Designing a minibinder against a Lar family restriction alleviation protein

The target was a Lar family restriction alleviation protein from Bacillota.

Target sequence: MDPIYEIELEDCPFCGGPGVMQEENGWCVYVECPDCGAHTAYTAFEGEDGRMQAAKTAAQLWHVGKVIGPGVGD

Starting binder: SSVRRERERFIAVFGEEAARAIDVVARVAREFGYFSEIDSGSTKRRLWKDARRVLREQGVEVDAEMDAIVAHSVEIQFLIVREEKERERRRRS

Modelled complex:
Amino acid sequence: MDPIYEIELEDCPFCGGPGVMQEENGWCVYVECPDCGAHTAYTAFEGEDGRMQAAKTAAQLWHVGKVIGPGVGD
Amino acid sequence: SSVRRERERFIAVFGEEAARAIDVVARVAREFGYFSEIDSGSTKRRLWKDARRVLREQGVEVDAEMDAIVAHSVEIQFLIVREEKERERRRRS
Repeated sequence: MDPIYEIELEDCPFCGGPGVMQEENGWCVYVECPDCGAHTAYTAFEGEDGRMQAAKTAAQLWHVGKVIGPGVGD
Repeated sequence: SSVRRERERFIAVFGEEAARAIDVVARVAREFGYFSEIDSGSTKRRLWKDARRVLREQGVEVDAEMDAIVAHSVEIQFLIVREEKERERRRRS
């Protein structure tokens, strides 16, 4: 199992749903709640050591509540 | 728009650091010609590295949180450019 997906994540601070580690195009990782769309800032990386560090940073942002909210429509 | 909403919420979370990062990324992207490149992970990573270097040259410490702020600003910048290209295309039609 890819170790970045084994990082334990607290429930979403907006809706109480799950936090899920995501990776986009091999350039960044972030935590997102699939239920409401709340998410952390994207954390860029280079290399496997950088990827794990980026995932830890994303998890920390999630856990301290530095989370970009889903908003209420447009 | 969804890009405007995302940018506003990003700034609400991180304050002046996010606003600064957005400005630096936009300037670097324009000056280095990134807007003509394909929206890809490798292009975004290069812009991220260039923006970090400019911030360090300005005396800004780029810790892990600031690194994430810069990377997210890169994503926002490509979304803004995408919207501008779509708006420009509609004006010509």

All structures and binding effects described here were predicted by computation, and none was measured.

The first mutant combined E6D and W48H, and predicted affinity fell far below that of the starting design. In binder helix 1, aspartate kept glutamate's hydrogen bond to target H39. In helix 3, histidine still met target A44 and also reached W27, but the neighbouring K49 lost its salt bridge to target E46. Neither replacement could be blamed alone, and the starting design remained the current lead.

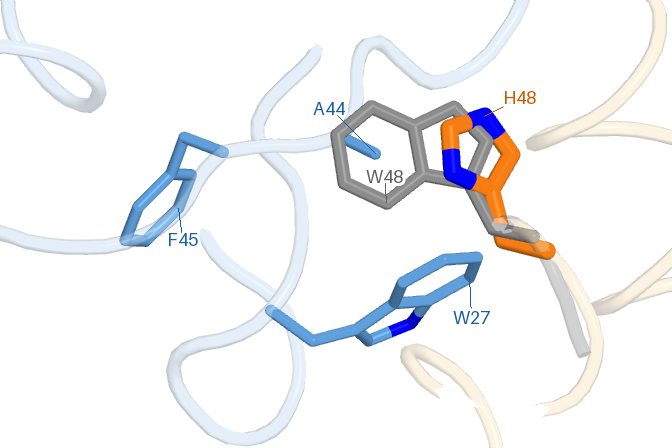
W48H beside target W27, A44 and F45, with the old side chain gray, the new one orange and target residues blue. Each close-up shows one of several predicted models, with close polar atoms joined by dashes; only those that persist from model to model count as bonds in the text.

With K44M and V62I, predicted affinity was essentially unchanged. Methionine in helix 3 lay against target W27 as lysine had, suggesting that this contact needed no positive charge. Binder loop position 62 had no lasting target contact either way. Neither replacement was kept.

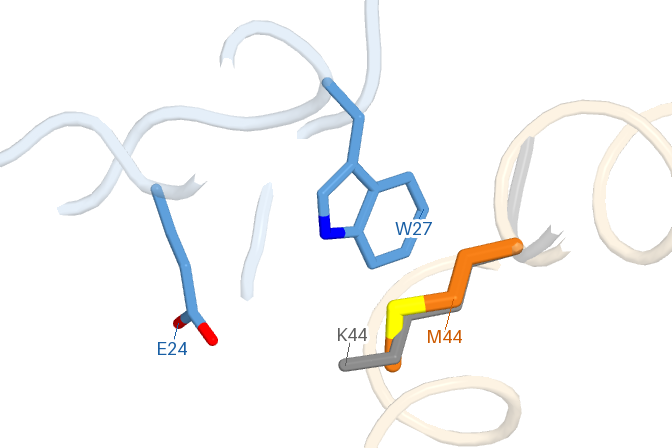
K44M with target E24 and W27.

G41T, K49R and H72F together made the modelled interface deteriorate sharply. In helix 3, threonine gained a hydrogen bond to the backbone of target N25, and arginine preserved the salt bridge to target E46. In helix 4, phenylalanine still covered target A41, Y42 and I68 but, lacking ring nitrogens, lost histidine's hydrogen bond to the Y42 backbone. That loss may have outweighed the gains.

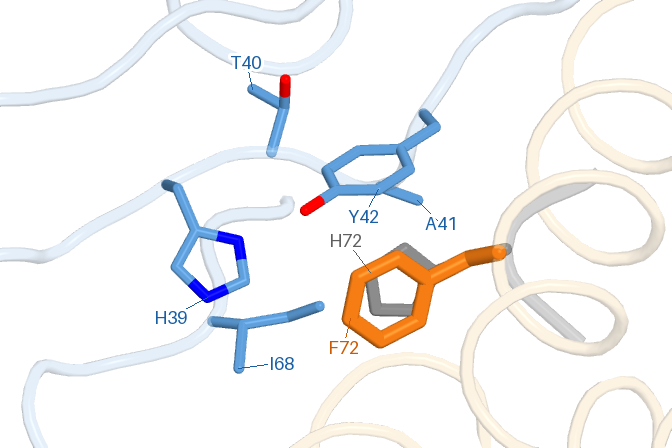
H72F among target H39, A41, Y42 and I68.

Next came R9T and K44I, whose predicted affinity was much lower. Binder R9 had rested on target loop residues P70 and G71, and K44 on target W27. Shorter, beta-branched side chains might reach these surfaces poorly, but the mutant could not be placed reliably enough to tell.

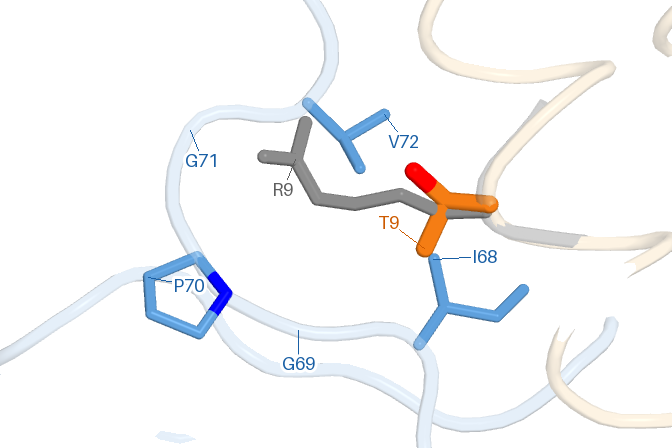
R9T near the target stretch from I68 to V72.

The mutant carrying R9K, R45G and E75K was expected to be a far weaker binder. K9 found target I68 and the G69 backbone, while K75 stayed against target Y42. In helix 3, R45 had hydrogen-bonded to the target backbone at G26 and F45 and leaned on W27 and E46. Glycine only grazed W27 and also tends to destabilize helices, making it a plausible cause.

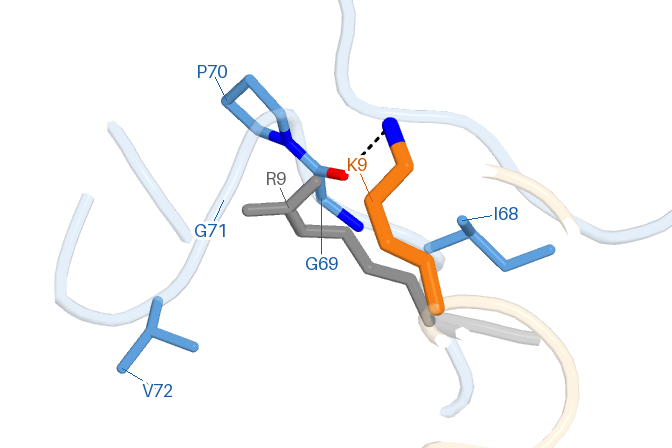
R9K alongside target I68, G69, P70 and G71.

Combining E6Q, F14W and W48M decreased predicted affinity greatly. Binder E6 had bonded to target H39, W48 had covered target A44, and F14 in helix 1 had nestled among target A41, L61 and K66. Tryptophan may have been too bulky there, although no dependable binding arrangement emerged. The starting design was still the current lead.

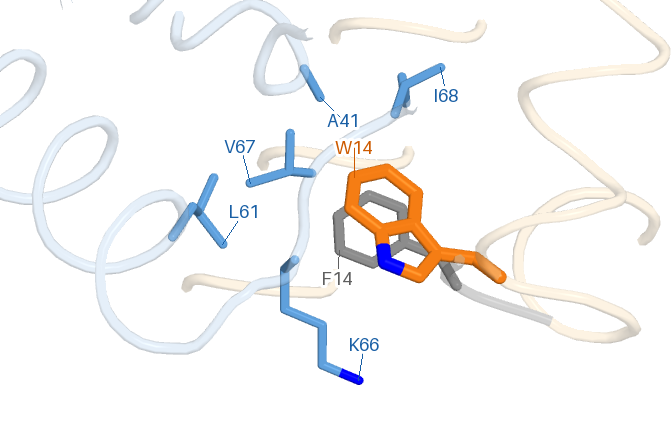
F14W with target A41, L61, K66 and I68.

With R9N, G41S and F78R, predicted affinity rose. Where arginine had lain against target P70 and G71, asparagine hydrogen-bonded to the backbone of G69 and P70. A short amide suits a glycine-rich loop, whose backbone is easy to reach. S41 only brushed target N25 and W27, as glycine had, and position 78 in helix 4 still had no steady partner. Elsewhere, binder W48 gained contact with target W27, and A68 with target T43. The credit could not be divided, and all three replacements entered the current lead.

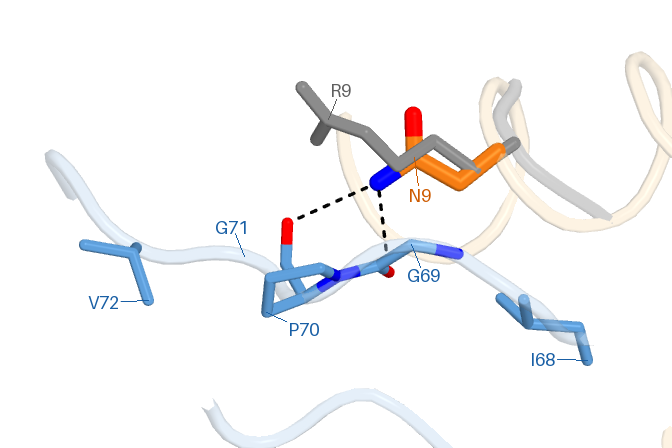
R9N next to target G69, P70 and G71.

F10Y and A68E, made on that new background, lowered predicted affinity steeply. Binder F10 had sat against target I68, and A68 in helix 4 against target T43. An added hydroxyl or a larger, charged side chain could be hard to accommodate at such contacts, but the mutant's position on the target was too uncertain to confirm this.

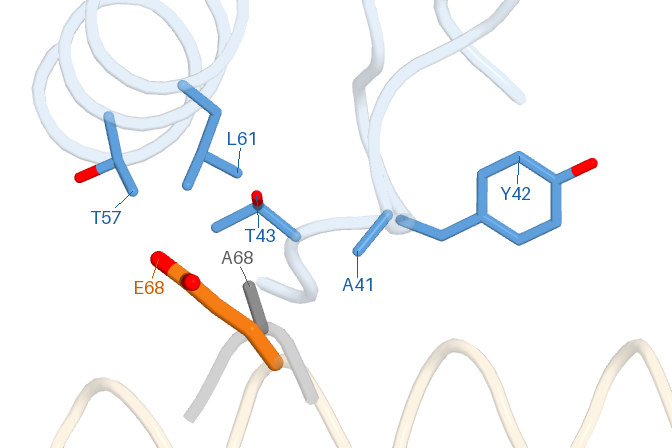
A68E near target Y42, T43, T57 and L61.

For F14V with A64V, predicted affinity was much lower than for the current lead. Binder A64 had only skimmed target T57, whereas F14 had spanned target A41, L61 and K66. Valine probably could not fill the ring's place, though there was no trustworthy model of the new contacts.

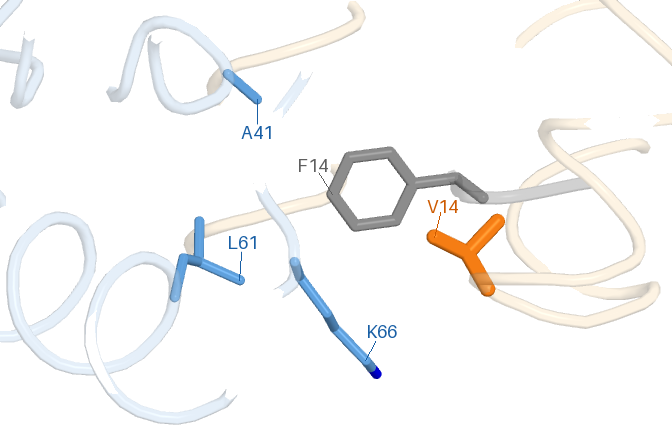
F14V laid onto the earlier design's pose, with target A41, L61 and K66.

The pair F10L and R45E caused a large deterioration of the modelled interface. Leucine kept only a faint contact with target I68. Glutamate lost arginine's bonds to the target backbone and brought negative charge to a position near target E46, a likely mismatch. Binder E6 and N9 also lost their hydrogen bonds to target H39 and G69, respectively.

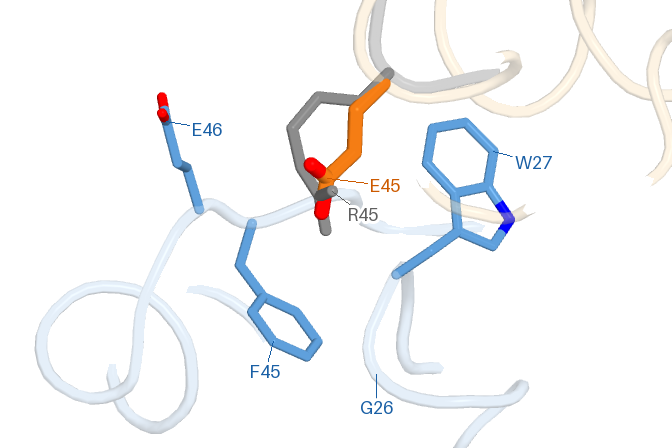
R45E with target G26, W27, F45 and E46.

S1A, E6D and R45L followed, and predicted affinity decreased sharply. A1 hardly reached target G71, and this time the shorter aspartate lost target H39. Leucine retained contact with target W27 but could not replace arginine's hydrogen bonds. Like the glycine and glutamate mutants, this suggested that position 45 needed arginine's reach and polar tip, though it was never changed alone.

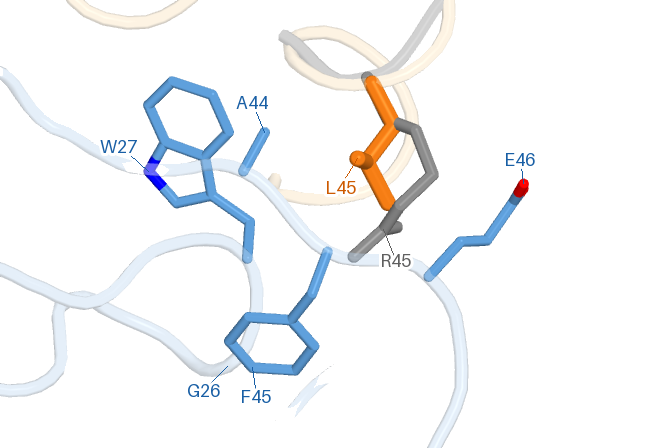
R45L beside target G26, W27, F45 and E46.

The S1R and W48F mutant was expected to be a much weaker binder. Position 1 stayed free of the target, and phenylalanine met target W27 and A44 just as tryptophan had. Binder A68 lost target T43, but the contacts did not really explain so large a drop.

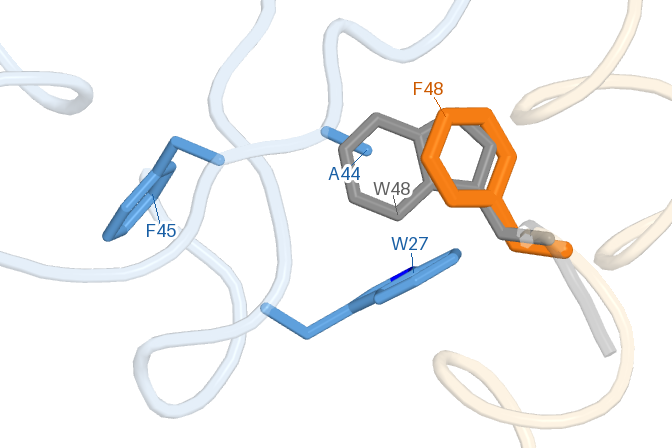
W48F with target W27, A44 and F45.

A71G and E75H, both in helix 4, increased predicted affinity. Histidine kept the contact with target Y42 and, while giving up a hydrogen bond to target W27, removed a negative charge close to target E24. Binder R78, introduced earlier, now formed a salt bridge with E24, so a better charge match was a plausible explanation. Glycine made lighter contact with target W27 and A44 than alanine had, and binder H72 gained a main-chain hydrogen bond to the backbone of target Y42, perhaps because the helix settled closer. Both replacements were carried into the current lead.

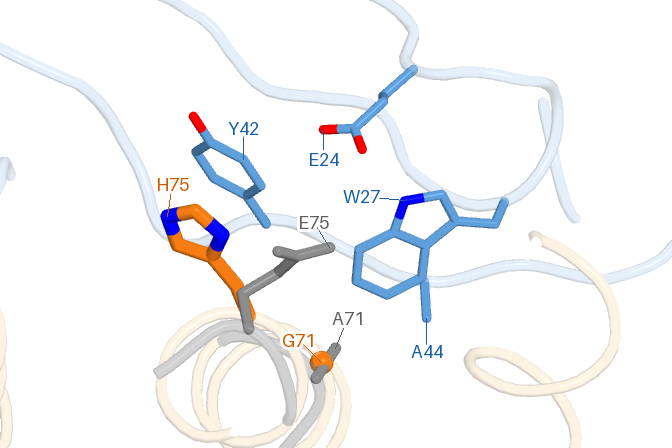
E75H and A71G with target E24, W27, Y42 and A44.

N9R, K44M and K85R left predicted affinity about level. Arginine bonded to the target backbone at P70, where asparagine had used G69, so position 9 apparently had more than one way to hold this loop. Methionine again preserved contact with target W27, and binder position 85 had no lasting partner. The current lead was retained.

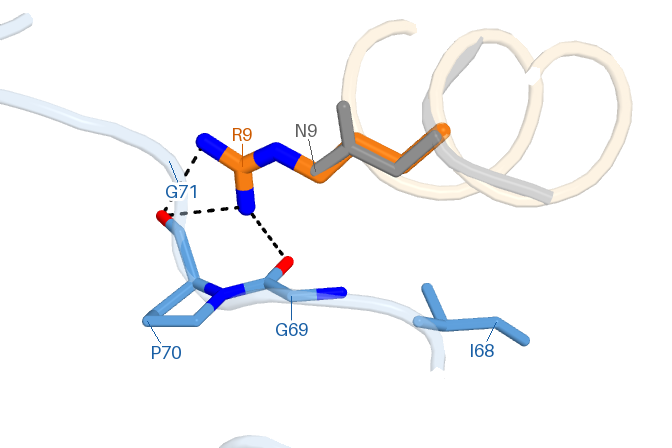
N9R beside target I68, G69, P70 and G71.

After F14Y and V74F, predicted affinity fell a long way. Tyrosine added hydrogen bonds to the target backbone at A41 and K66, and phenylalanine in helix 4 met target W27 as valine had. These contacts did not account for the result. Crowding or the cost of burying a hydroxyl might have contributed.

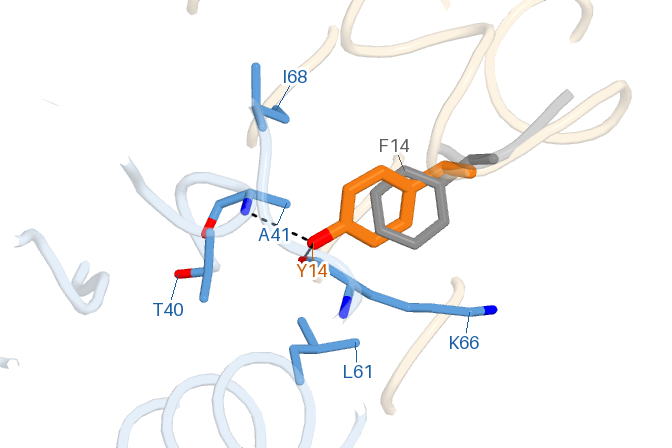
F14Y among target A41, L61, K66 and I68.

S2P, R52M and E61P produced no appreciable change in predicted affinity. These binder positions, in helix 1, helix 3 and a loop, had no persistent target contact before or after, which probably explained their tolerance. None of the replacements was adopted.

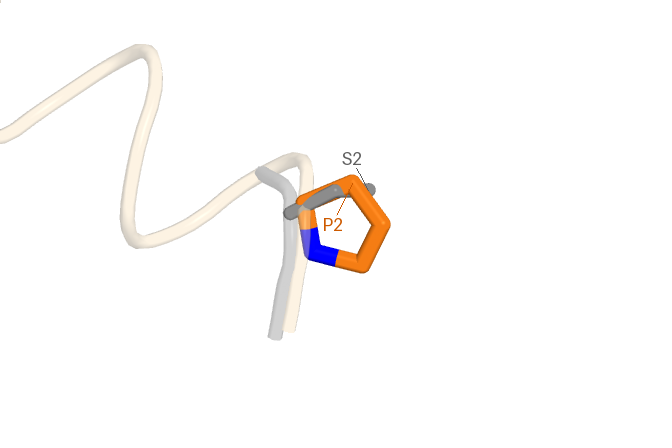
S2P, with no target residue close enough to be drawn.

The best design overall carried R9N, G41S, A71G, E75H and F78R. Its predicted affinity was far higher than that of the starting design, and its interface was modelled with confidence.

Final binder: SSVRRERENFIAVFGEEAARAIDVVARVAREFGYFSEIDSSSTKRRLWKDARRVLREQGVEVDAEMDAIVGHSVHIQRLIVREEKERERRRRS

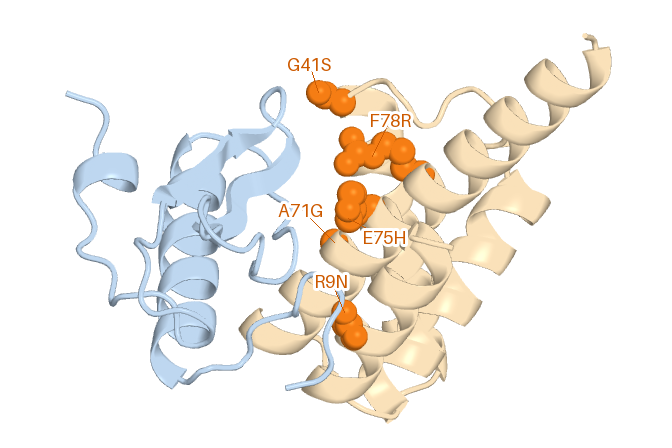
The final complex, with the target pale blue, the binder pale orange and side chains that differ from the start as orange spheres.

For this target, the predictions favored a binder that combined nonpolar contact with hydrogen bonds to exposed loop backbone. In helix 1, that meant hydrophobic F10, V13 and F14 against target L61, K66 and I68, glutamate at 6 reaching target H39, and a hydrogen-bond donor such as asparagine or arginine at 9. In helix 3, they favored R45 and S41 bonding to the target backbone at G26 and N25, tryptophan at 48 over target A44 and F45, lysine or methionine at 44 against target W27, and a positive charge at 49 facing target E46.

In helix 4, the preferred arrangement had H72 bonded to the backbone of target Y42, small residues at 68 and 71, V74 on target W27, and E65 paired with target K66. Near target E24, it had histidine rather than an acid at 75, supported by arginine at 78. The predictions argued against replacing binder R45, W48 or H72, or changing the size or polarity of F10 and F14, although each of these warnings came from mutants with several replacements.